Biochemist: How does a small helical binder grip a surface that mixes greasy side chains, charges and loop backbone, all competing with water? The target is 2-C-methyl-D-erythritol 4-phosphate cytidylyltransferase from Bacteroidota: MSTVGVILAAGSGSRTGLTIPKQFLKLGGKTVLEHSVQTFHDNKGIDEIVIVTAPEYMEQVKGLVQKNSWSKVTAILTGGKERYESSLAAVGHFSHAPETIMLFHDAARPLVSKRIIDDALKAMESFDAIDVAIPAVDTIVQCDSKGTCMTAIQDRSLLWHMQTPQGFRQKTIAEAYRIALKDARFNTTDDCGTVLRYLPEVKVGIVPGSKENIKLTYADDLSLLKFLLSKRER

The starting binder, our first baseline, is: DEVERMIKRARIFAFIFAAAAEDPEGYNKMKREVEKFEESIESGNDYENQEEAVSKVIDKIWEIYEKYARKRQ

Computed backbone of the complex, before any changes:
Amino acid sequence: MSTVGVILAAGSGSRTGLTIPKQFLKLGGKTVLEHSVQTFHDNKGIDEIVIVTAPEYMEQVKGLVQKNSWSKVTAILTGGKERYESSLAAVGHFSHAPETIMLFHDAARPLVSKRIIDDALKAMESFDAIDVAIPAVDTIVQCDSKGTCMTAIQDRSLLWHMQTPQGFRQKTIAEAYRIALKDARFNTTDDCGTVLRYLPEVKVGIVPGSKENIKLTYADDLSLLKFLLSKRER
Amino acid sequence: DEVERMIKRARIFAFIFAAAAEDPEGYNKMKREVEKFEESIESGNDYENQEEAVSKVIDKIWEIYEKYARKRQ
Repeated sequence: MSTVGVILAAGSGSRTGLTIPKQFLKLGGKTVLEHSVQTFHDNKGIDEIVIVTAPEYMEQVKGLVQKNSWSKVTAILTGGKERYESSLAAVGHFSHAPETIMLFHDAARPLVSKRIIDDALKAMESFDAIDVAIPAVDTIVQCDSKGTCMTAIQDRSLLWHMQTPQGFRQKTIAEAYRIALKDARFNTTDDCGTVLRYLPEVKVGIVPGSKENIKLTYADDLSLLKFLLSKRER
Repeated sequence: DEVERMIKRARIFAFIFAAAAEDPEGYNKMKREVEKFEESIESGNDYENQEEAVSKVIDKIWEIYEKYARKRQ
């Protein structure tokens, strides 16, 4: 049974306010993408890596693969404008291998750790779908549709923040999307949300993540990532 | 209206699978299936038939892609 890391790198990073796509921003002498791919490449439990990127970044990603000699990277796939379109590209690519374990990871989470990947792979021994997540720290409030009044406070002890990797057997995520694509009410969501909604008998296991496994979403996140990286190096 | 969203989704699906397979022939087959469905809508099929037809189009696109993915190996 093979294990594939799917690195999702098609996003433009528009919320950062920068013209350079966020996965190509530098962090400690390497791009954000390089940090994410290298951690998967170095993990003995990962057999194969595919990178999903936008057409305009294909040559740049090819250059990075060549520069780093990532022997486990076997394909660079074209993704779409929506995240689920990028996930679908990888799911379709592995249609010949329905039992393959697929870990979908945001390229913009450059500080994913060996421990998180190992725990995700181990959880796949007991689950057909898993999500790396951390417990909510702040109280989360429900508001009215206008965002003007509080309507409820959720039980924080039951709330978690989703991260990546998100893991699936190929056949499981493929079946979830086959159903979802036929549903006129299907909205864009993450891969675990699609499985949860469209395959209700499938349990989505939780794998504890890390507060350091942050996603580069806003410009200020880059400064925090630089600090966290420097702390790891001492 | 809902059918139009599903047709747009089917086209995106066909494009992404064809791009992943790097196979223009597979893409053209998938695109033609979507076009046949659009023509069926214009011929006045009822709503229930239209939803079934879109579902069949999506199944056909998936089948075509799986065939090309196996050939790539």

Structural biologist: Every structure and effect here is predicted; none is measured. Each design is compared with the baseline, the best so far.

Biochemist: Take R9L, in the binder's first helix. The start has no reliable pose, so R9's partners are unknown. Is the binder less sticky?

Structural biologist: Yes, it is predicted to be less sticky. The pose remains uncertain, so contacts cannot say why. R9 stays.

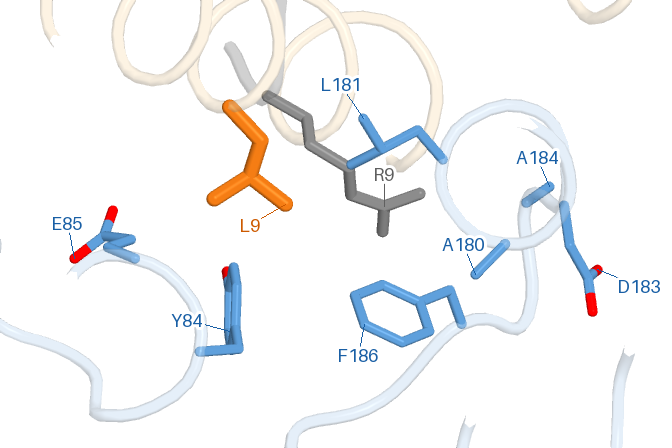
R9L near target L181, D183 and F186, with the old side chain gray, the new orange and target residues blue. The close-ups each come from a single predicted structure, whose polar contacts are dashed; the text follows the consensus of the predictions, so the two can differ.

Biochemist: E2D+F13L changes two more first-helix residues with unknown partners. True or false: it binds less well than the baseline.

Structural biologist: False; predicted binding improves, and both edits carry forward. A credible pose appears, with D2 against target A184 and L13 against target L181. Leucine may fit better than phenylalanine, but either edit could be responsible.

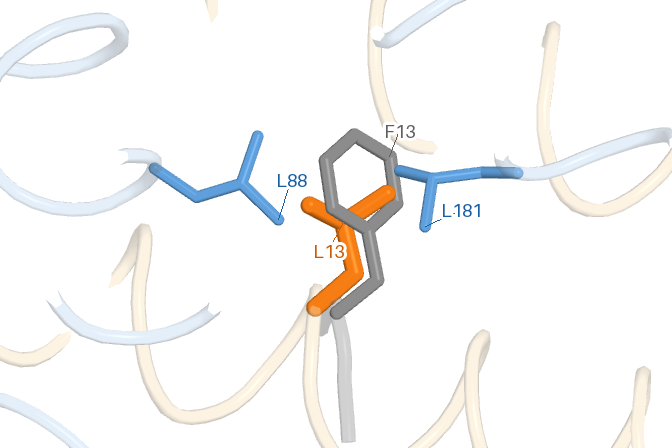
F13L beside target L88 and L181.

Biochemist: E66D shortens a third-helix acid that pairs with target R178. Keep or drop?

Structural biologist: Either way; computed binding hardly shifts. Aspartate retains the salt bridge, so apparently both lengths reach. The baseline keeps E66.

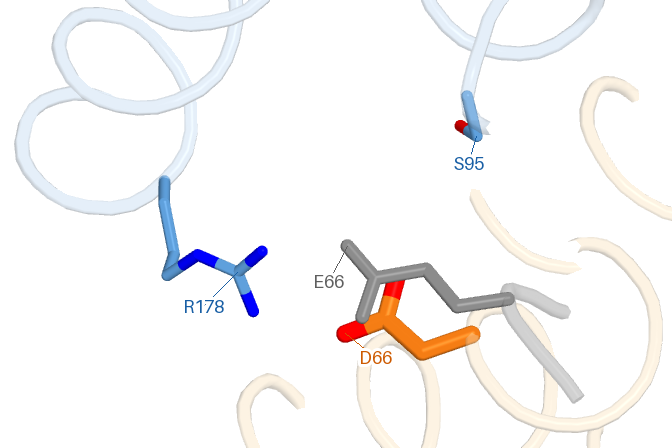
E66D with target S95 and R178.

Biochemist: R9 now hydrogen-bonds to the backbone of target D183 and F186, and leans on F186. Does R9N lose stickiness?

Structural biologist: No, it is modelled as stickier and becomes the baseline. N9 touches target L181 and hydrogen-bonds to its backbone, though binder D59 slips off target K182. A short amide may satisfy backbone with less flexibility than arginine, while leucine's side chain cannot hydrogen-bond.

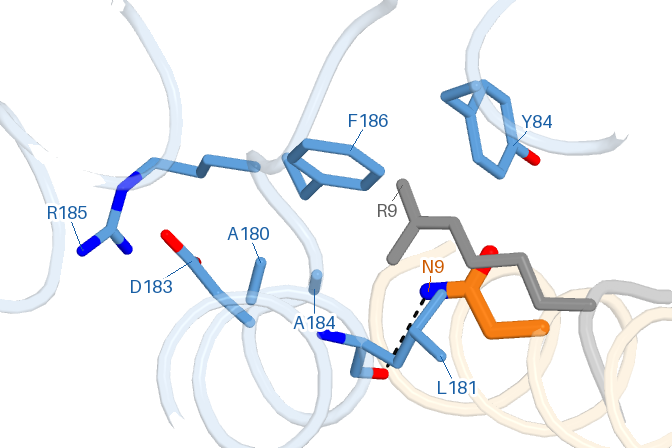
R9N among target L181, D183 and F186.

Biochemist: Binder M6 rests on target K182 and A184, and E66 pairs with R178. True or false: M6A+E66N weakens binding.

Structural biologist: True; predicted binding falls sharply, and we drop it. No dependable pose remains. Lost bulk, lost charge or both could be to blame.

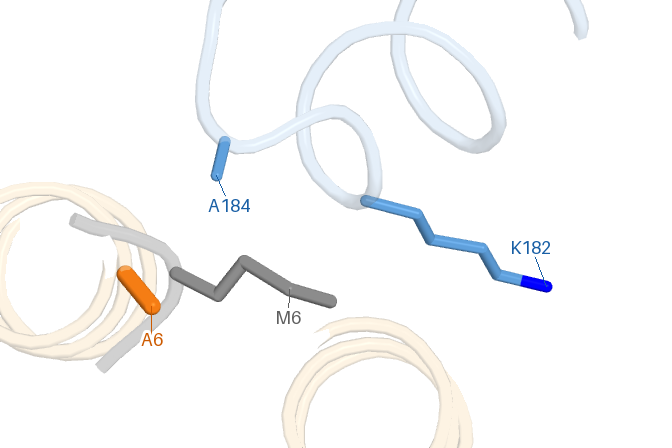
M6A near target K182 and A184.

Biochemist: A69, in the third helix, only grazes target S95 and H96. Would you keep A69F?

Structural biologist: Keep it; computed binding improves. The ring also reaches target G92 and H93. It may cover more surface, though contacts this light explain little.

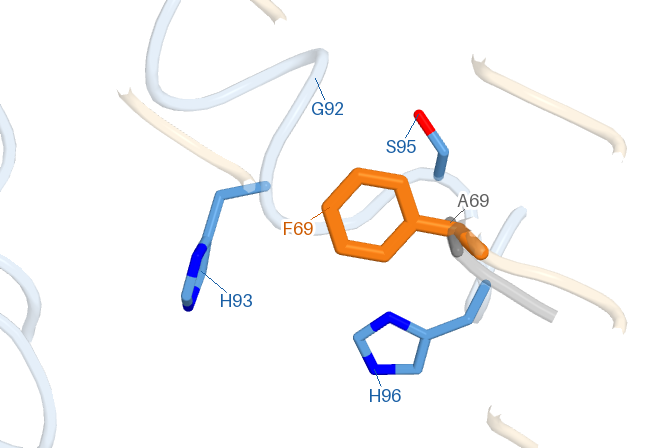
A69F beside target G92, H93, S95 and H96.

Biochemist: Next is M6L+E42R+Q73H. M6 touches target K182 and A184, second-helix E42 has no lasting partner, and terminal Q73 meets target H96. Less sticky?

Structural biologist: No, stickier in the prediction, so all three stay. L6 adds target D183, H73 still meets H96, and R42 stays clear. Binder R70 gains a hydrogen bond to target S95's backbone. Leucine may fit more snugly, but no edit earns individual credit.

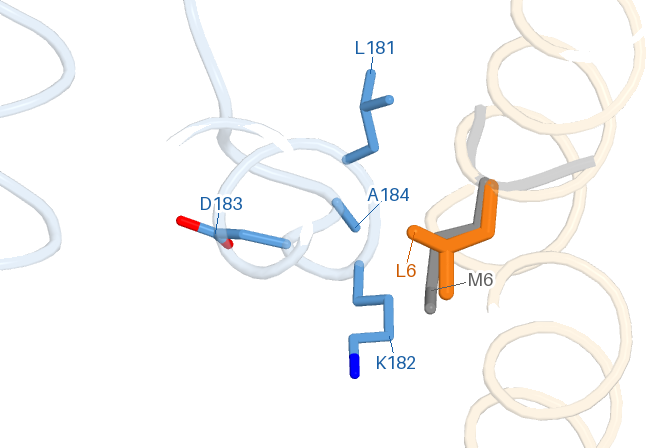
M6L against target K182, D183 and A184.

Biochemist: L6 lies along target K182, D183 and A184, and first-helix F17 covers target G92. True or false: L6I+F17H binds less well.

Structural biologist: True, far less well by prediction, so it goes. The pose becomes unreliable. Isoleucine branches close to the backbone and histidine is more polar than phenylalanine; either might spoil the packing.

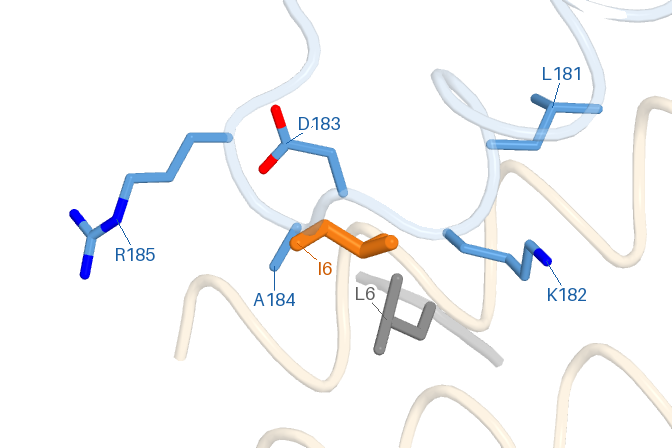
L6I overlaid on the baseline pose, near target K182, D183 and A184.

Biochemist: L13 touches target L181, while E66 contacts target S95 and pairs with R178. Keep or drop L13N+E66Y?

Structural biologist: Drop it; modelled binding suffers badly. There is no trustworthy pose. Putting an amide against leucine could be costly, as could replacing the acid with a bulky ring.

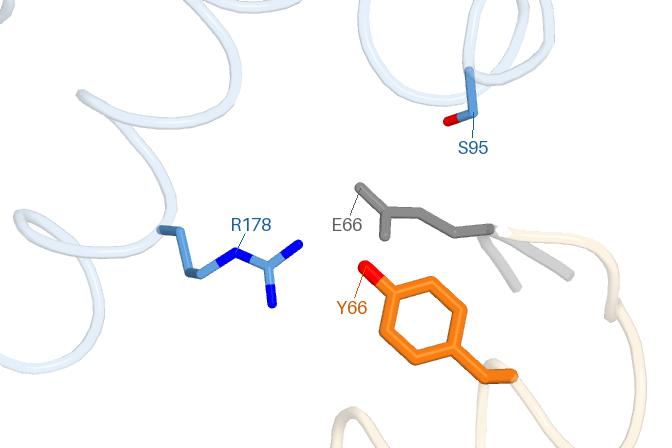
E66Y overlaid on the baseline pose, near target S95 and R178.

Biochemist: First-helix I12 sits against target E85. Does I12M make the binder less sticky?

Structural biologist: Yes, much less in the prediction, so I12 stays. The model settles on no pose. Both residues are hydrophobic, which suggests that isoleucine's compact, branched shape matters.

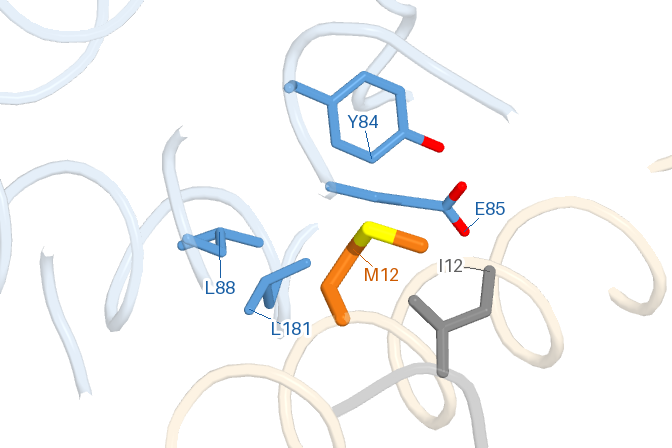
I12M among target Y84, E85, L88 and L181.

Biochemist: I12K puts a positive charge at that same contact with E85. True or false: binding falls below the baseline.

Structural biologist: True; it is computed to fall far below, and we discard it. K12 does form a salt bridge with E85, and binder L13 gains target L88. But binder D59 loses packing on K182, W62 loses Y177, and R70 loses its bond to S95. The ion pair seemingly comes at the third helix's expense.

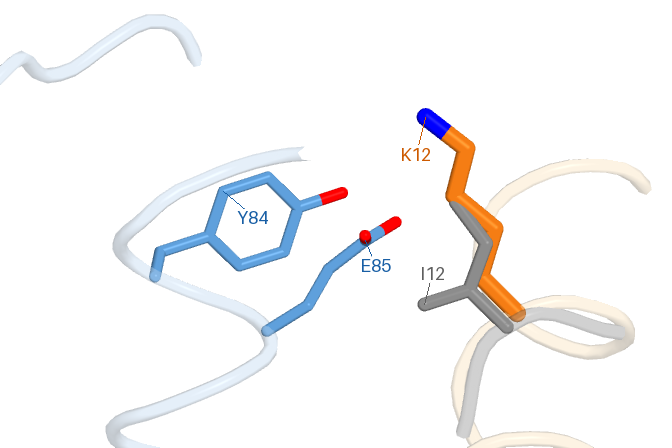
I12K beside target Y84 and E85.

Biochemist: In that helix, D59 touches and pairs with target K182, and W62 spans target L88, A174, Y177, R178 and L181. Keep or drop D59E+W62Y?

Structural biologist: Drop it; predicted binding is far weaker. No convincing pose survives. Tyrosine may underfill tryptophan's space, or the longer acid may misplace its charge.

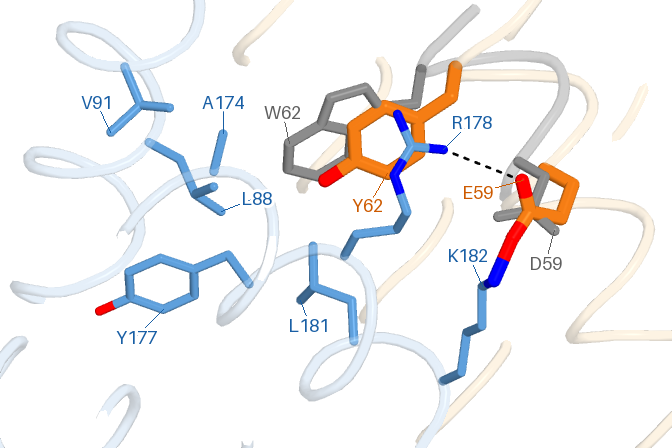
D59E+W62Y near target Y177, R178, L181 and K182.

Biochemist: I12K+W62F+I64L alters the E85 contact, that broad tryptophan contact, and a third-helix residue with no regular partner. Less sticky?

Structural biologist: Yes, far less as modelled, so none stays. K12 pairs with target E85, F62 retains only R178 and L181, and L64 has no steady contact. Binder D59 and R70 also lose contacts. I12K is damaging alone, so the smaller ring's share is unclear.

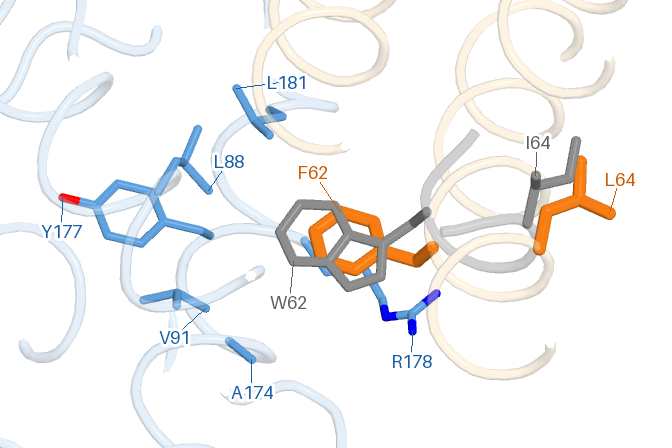
W62F+I64L, with target L88, Y177, R178 and L181.

Biochemist: F17 lies over target G92. True or false: F17W no longer binds as well as the baseline.

Structural biologist: False; expected binding improves, making this the baseline. W17 covers target G92 and L88 and hydrogen-bonds to L88's backbone. Binder L13 also gains L88, though R70 leaves H96. Glycine probably leaves room for a broad ring, and indole brings a donor that phenylalanine lacks.

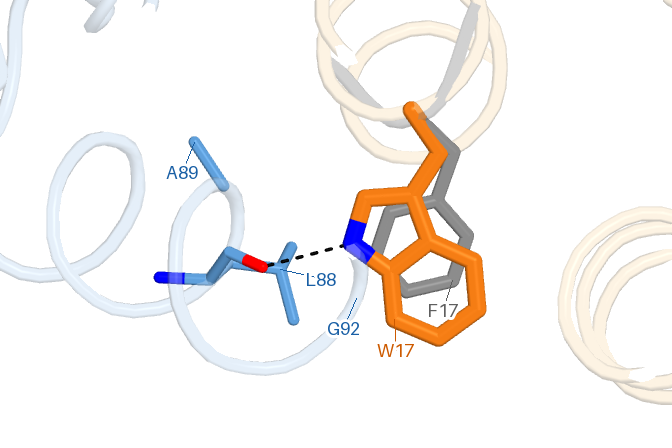
F17W over target L88, A89 and G92.

Biochemist: With W17 in place, I12 still touches target E85. Would you keep I12K here?

Structural biologist: Drop it; predicted binding again suffers heavily. K12 pairs with E85 and hydrogen-bonds to target Y84, and binder Y65 gains G92. Yet binder R5 loses its bonds to the A184 and F186 backbone, and D59 its packing on K182. Like methionine, lysine may be too long and flexible to seat the helix.

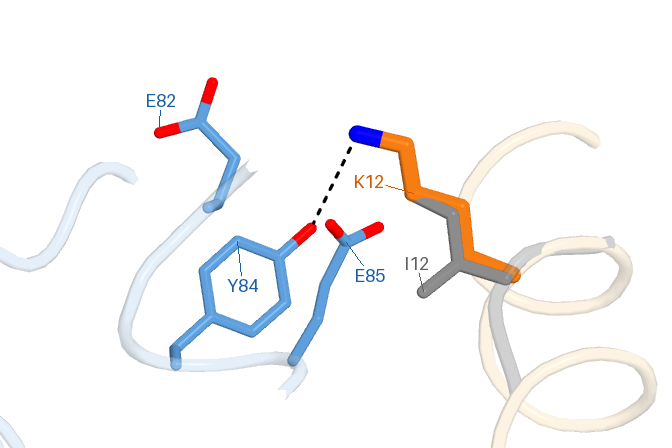
I12K near target E82, Y84 and E85.

Biochemist: First-helix A20 just brushes target A89. Is A20V less sticky?

Structural biologist: No, about equally sticky by prediction, so A20 stays. Valine packs against target A89 and H93, and binder R70 meets S95. However, binder I16 loses L88, and R5 loses its backbone bonds and nears the positive target R185. Gains and losses appear to cancel.

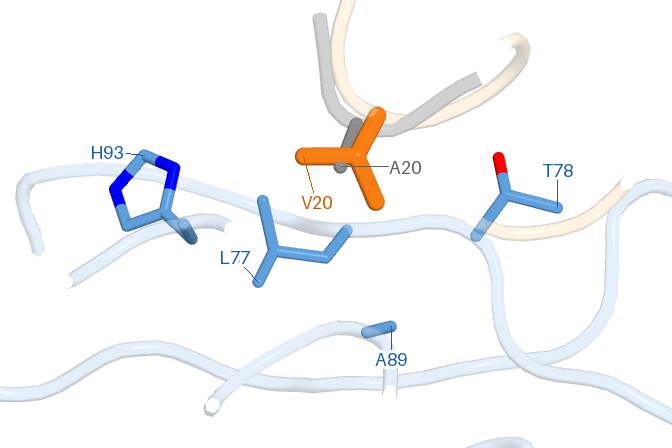
A20V near target T78, A89 and H93.

Biochemist: First-helix A19 touches target T78; W62 covers A174, Y177, R178 and L181; E66 now only skims S95. True or false: A19K+W62F+E66I binds less well.

Structural biologist: True; computed binding weakens, and the baseline stands. K19 has no stable partner, and F62 loses target A174 and Y177. I66 against S95 and binder R70 against H96 apparently cannot compensate, though the blame cannot be divided.

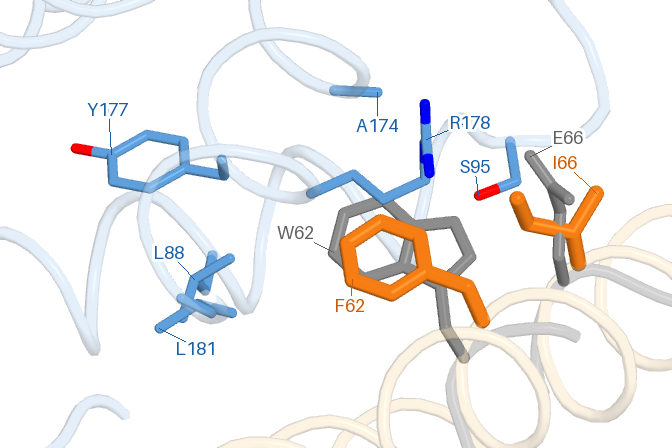
W62F+E66I with target S95, A174, Y177 and R178.

Biochemist: First-helix I16 touches target G79, E85, L88 and A89, and W62 is as before. Keep or drop I16V+W62F?

Structural biologist: Drop it; predicted binding suffers. V16 loses target G79 and E85, and F62 again loses A174 and Y177, although binder E66 settles against S95. Both smaller residues plausibly leave gaps.

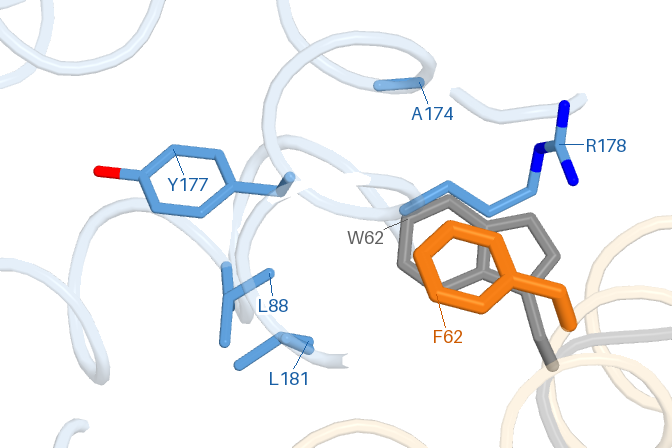
W62F among target A174, Y177, R178 and L181.

Biochemist: Which design comes out best?

Structural biologist: The one carrying E2D+M6L+R9N+F13L+F17W+E42R+A69F+Q73H, with a confident modelled interface and far better predicted binding than the start: DDVERLIKNARILAFIWAAAAEDPEGYNKMKREVEKFEESIRSGNDYENQEEAVSKVIDKIWEIYEKYFRKRH

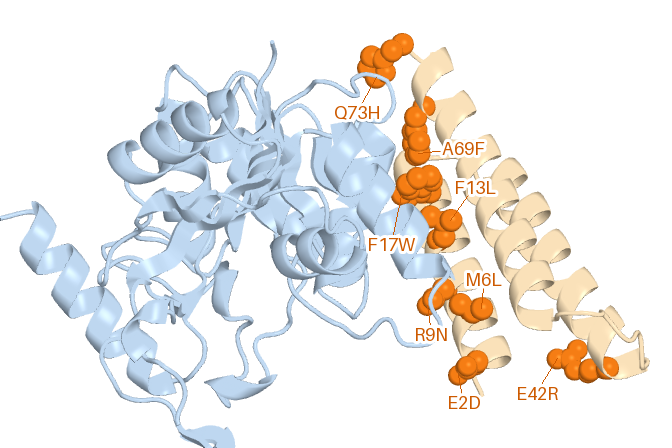
The final complex, with the target pale blue, the binder pale orange and side chains differing from the start as orange spheres.

Biochemist: So what does this target want?

Structural biologist: The predictions favor a well-fitted hydrophobic center: binder L13 against target L88 and L181, I16 beside L88 and A89, W17 over G92, and W62 across A174, Y177, R178 and L181. Binder position 12 prefers isoleucine, even beside target E85.

Around that center, they favor a short amide at binder position 9 for target L181's backbone, and an aromatic ring at 69 near G92 and H93. The best design also has R5 bonding to the target's A184 and F186 backbone, L6 along that loop, D59 pairing with R178 and K182, and R72 and H73 bonding to H93 and H96, though their individual worth is untested.

They argue against long, flexible side chains at 12, even when a salt bridge results. Smaller rings at 62 and loss of the acid at 66 also look risky, though both appear only alongside other edits.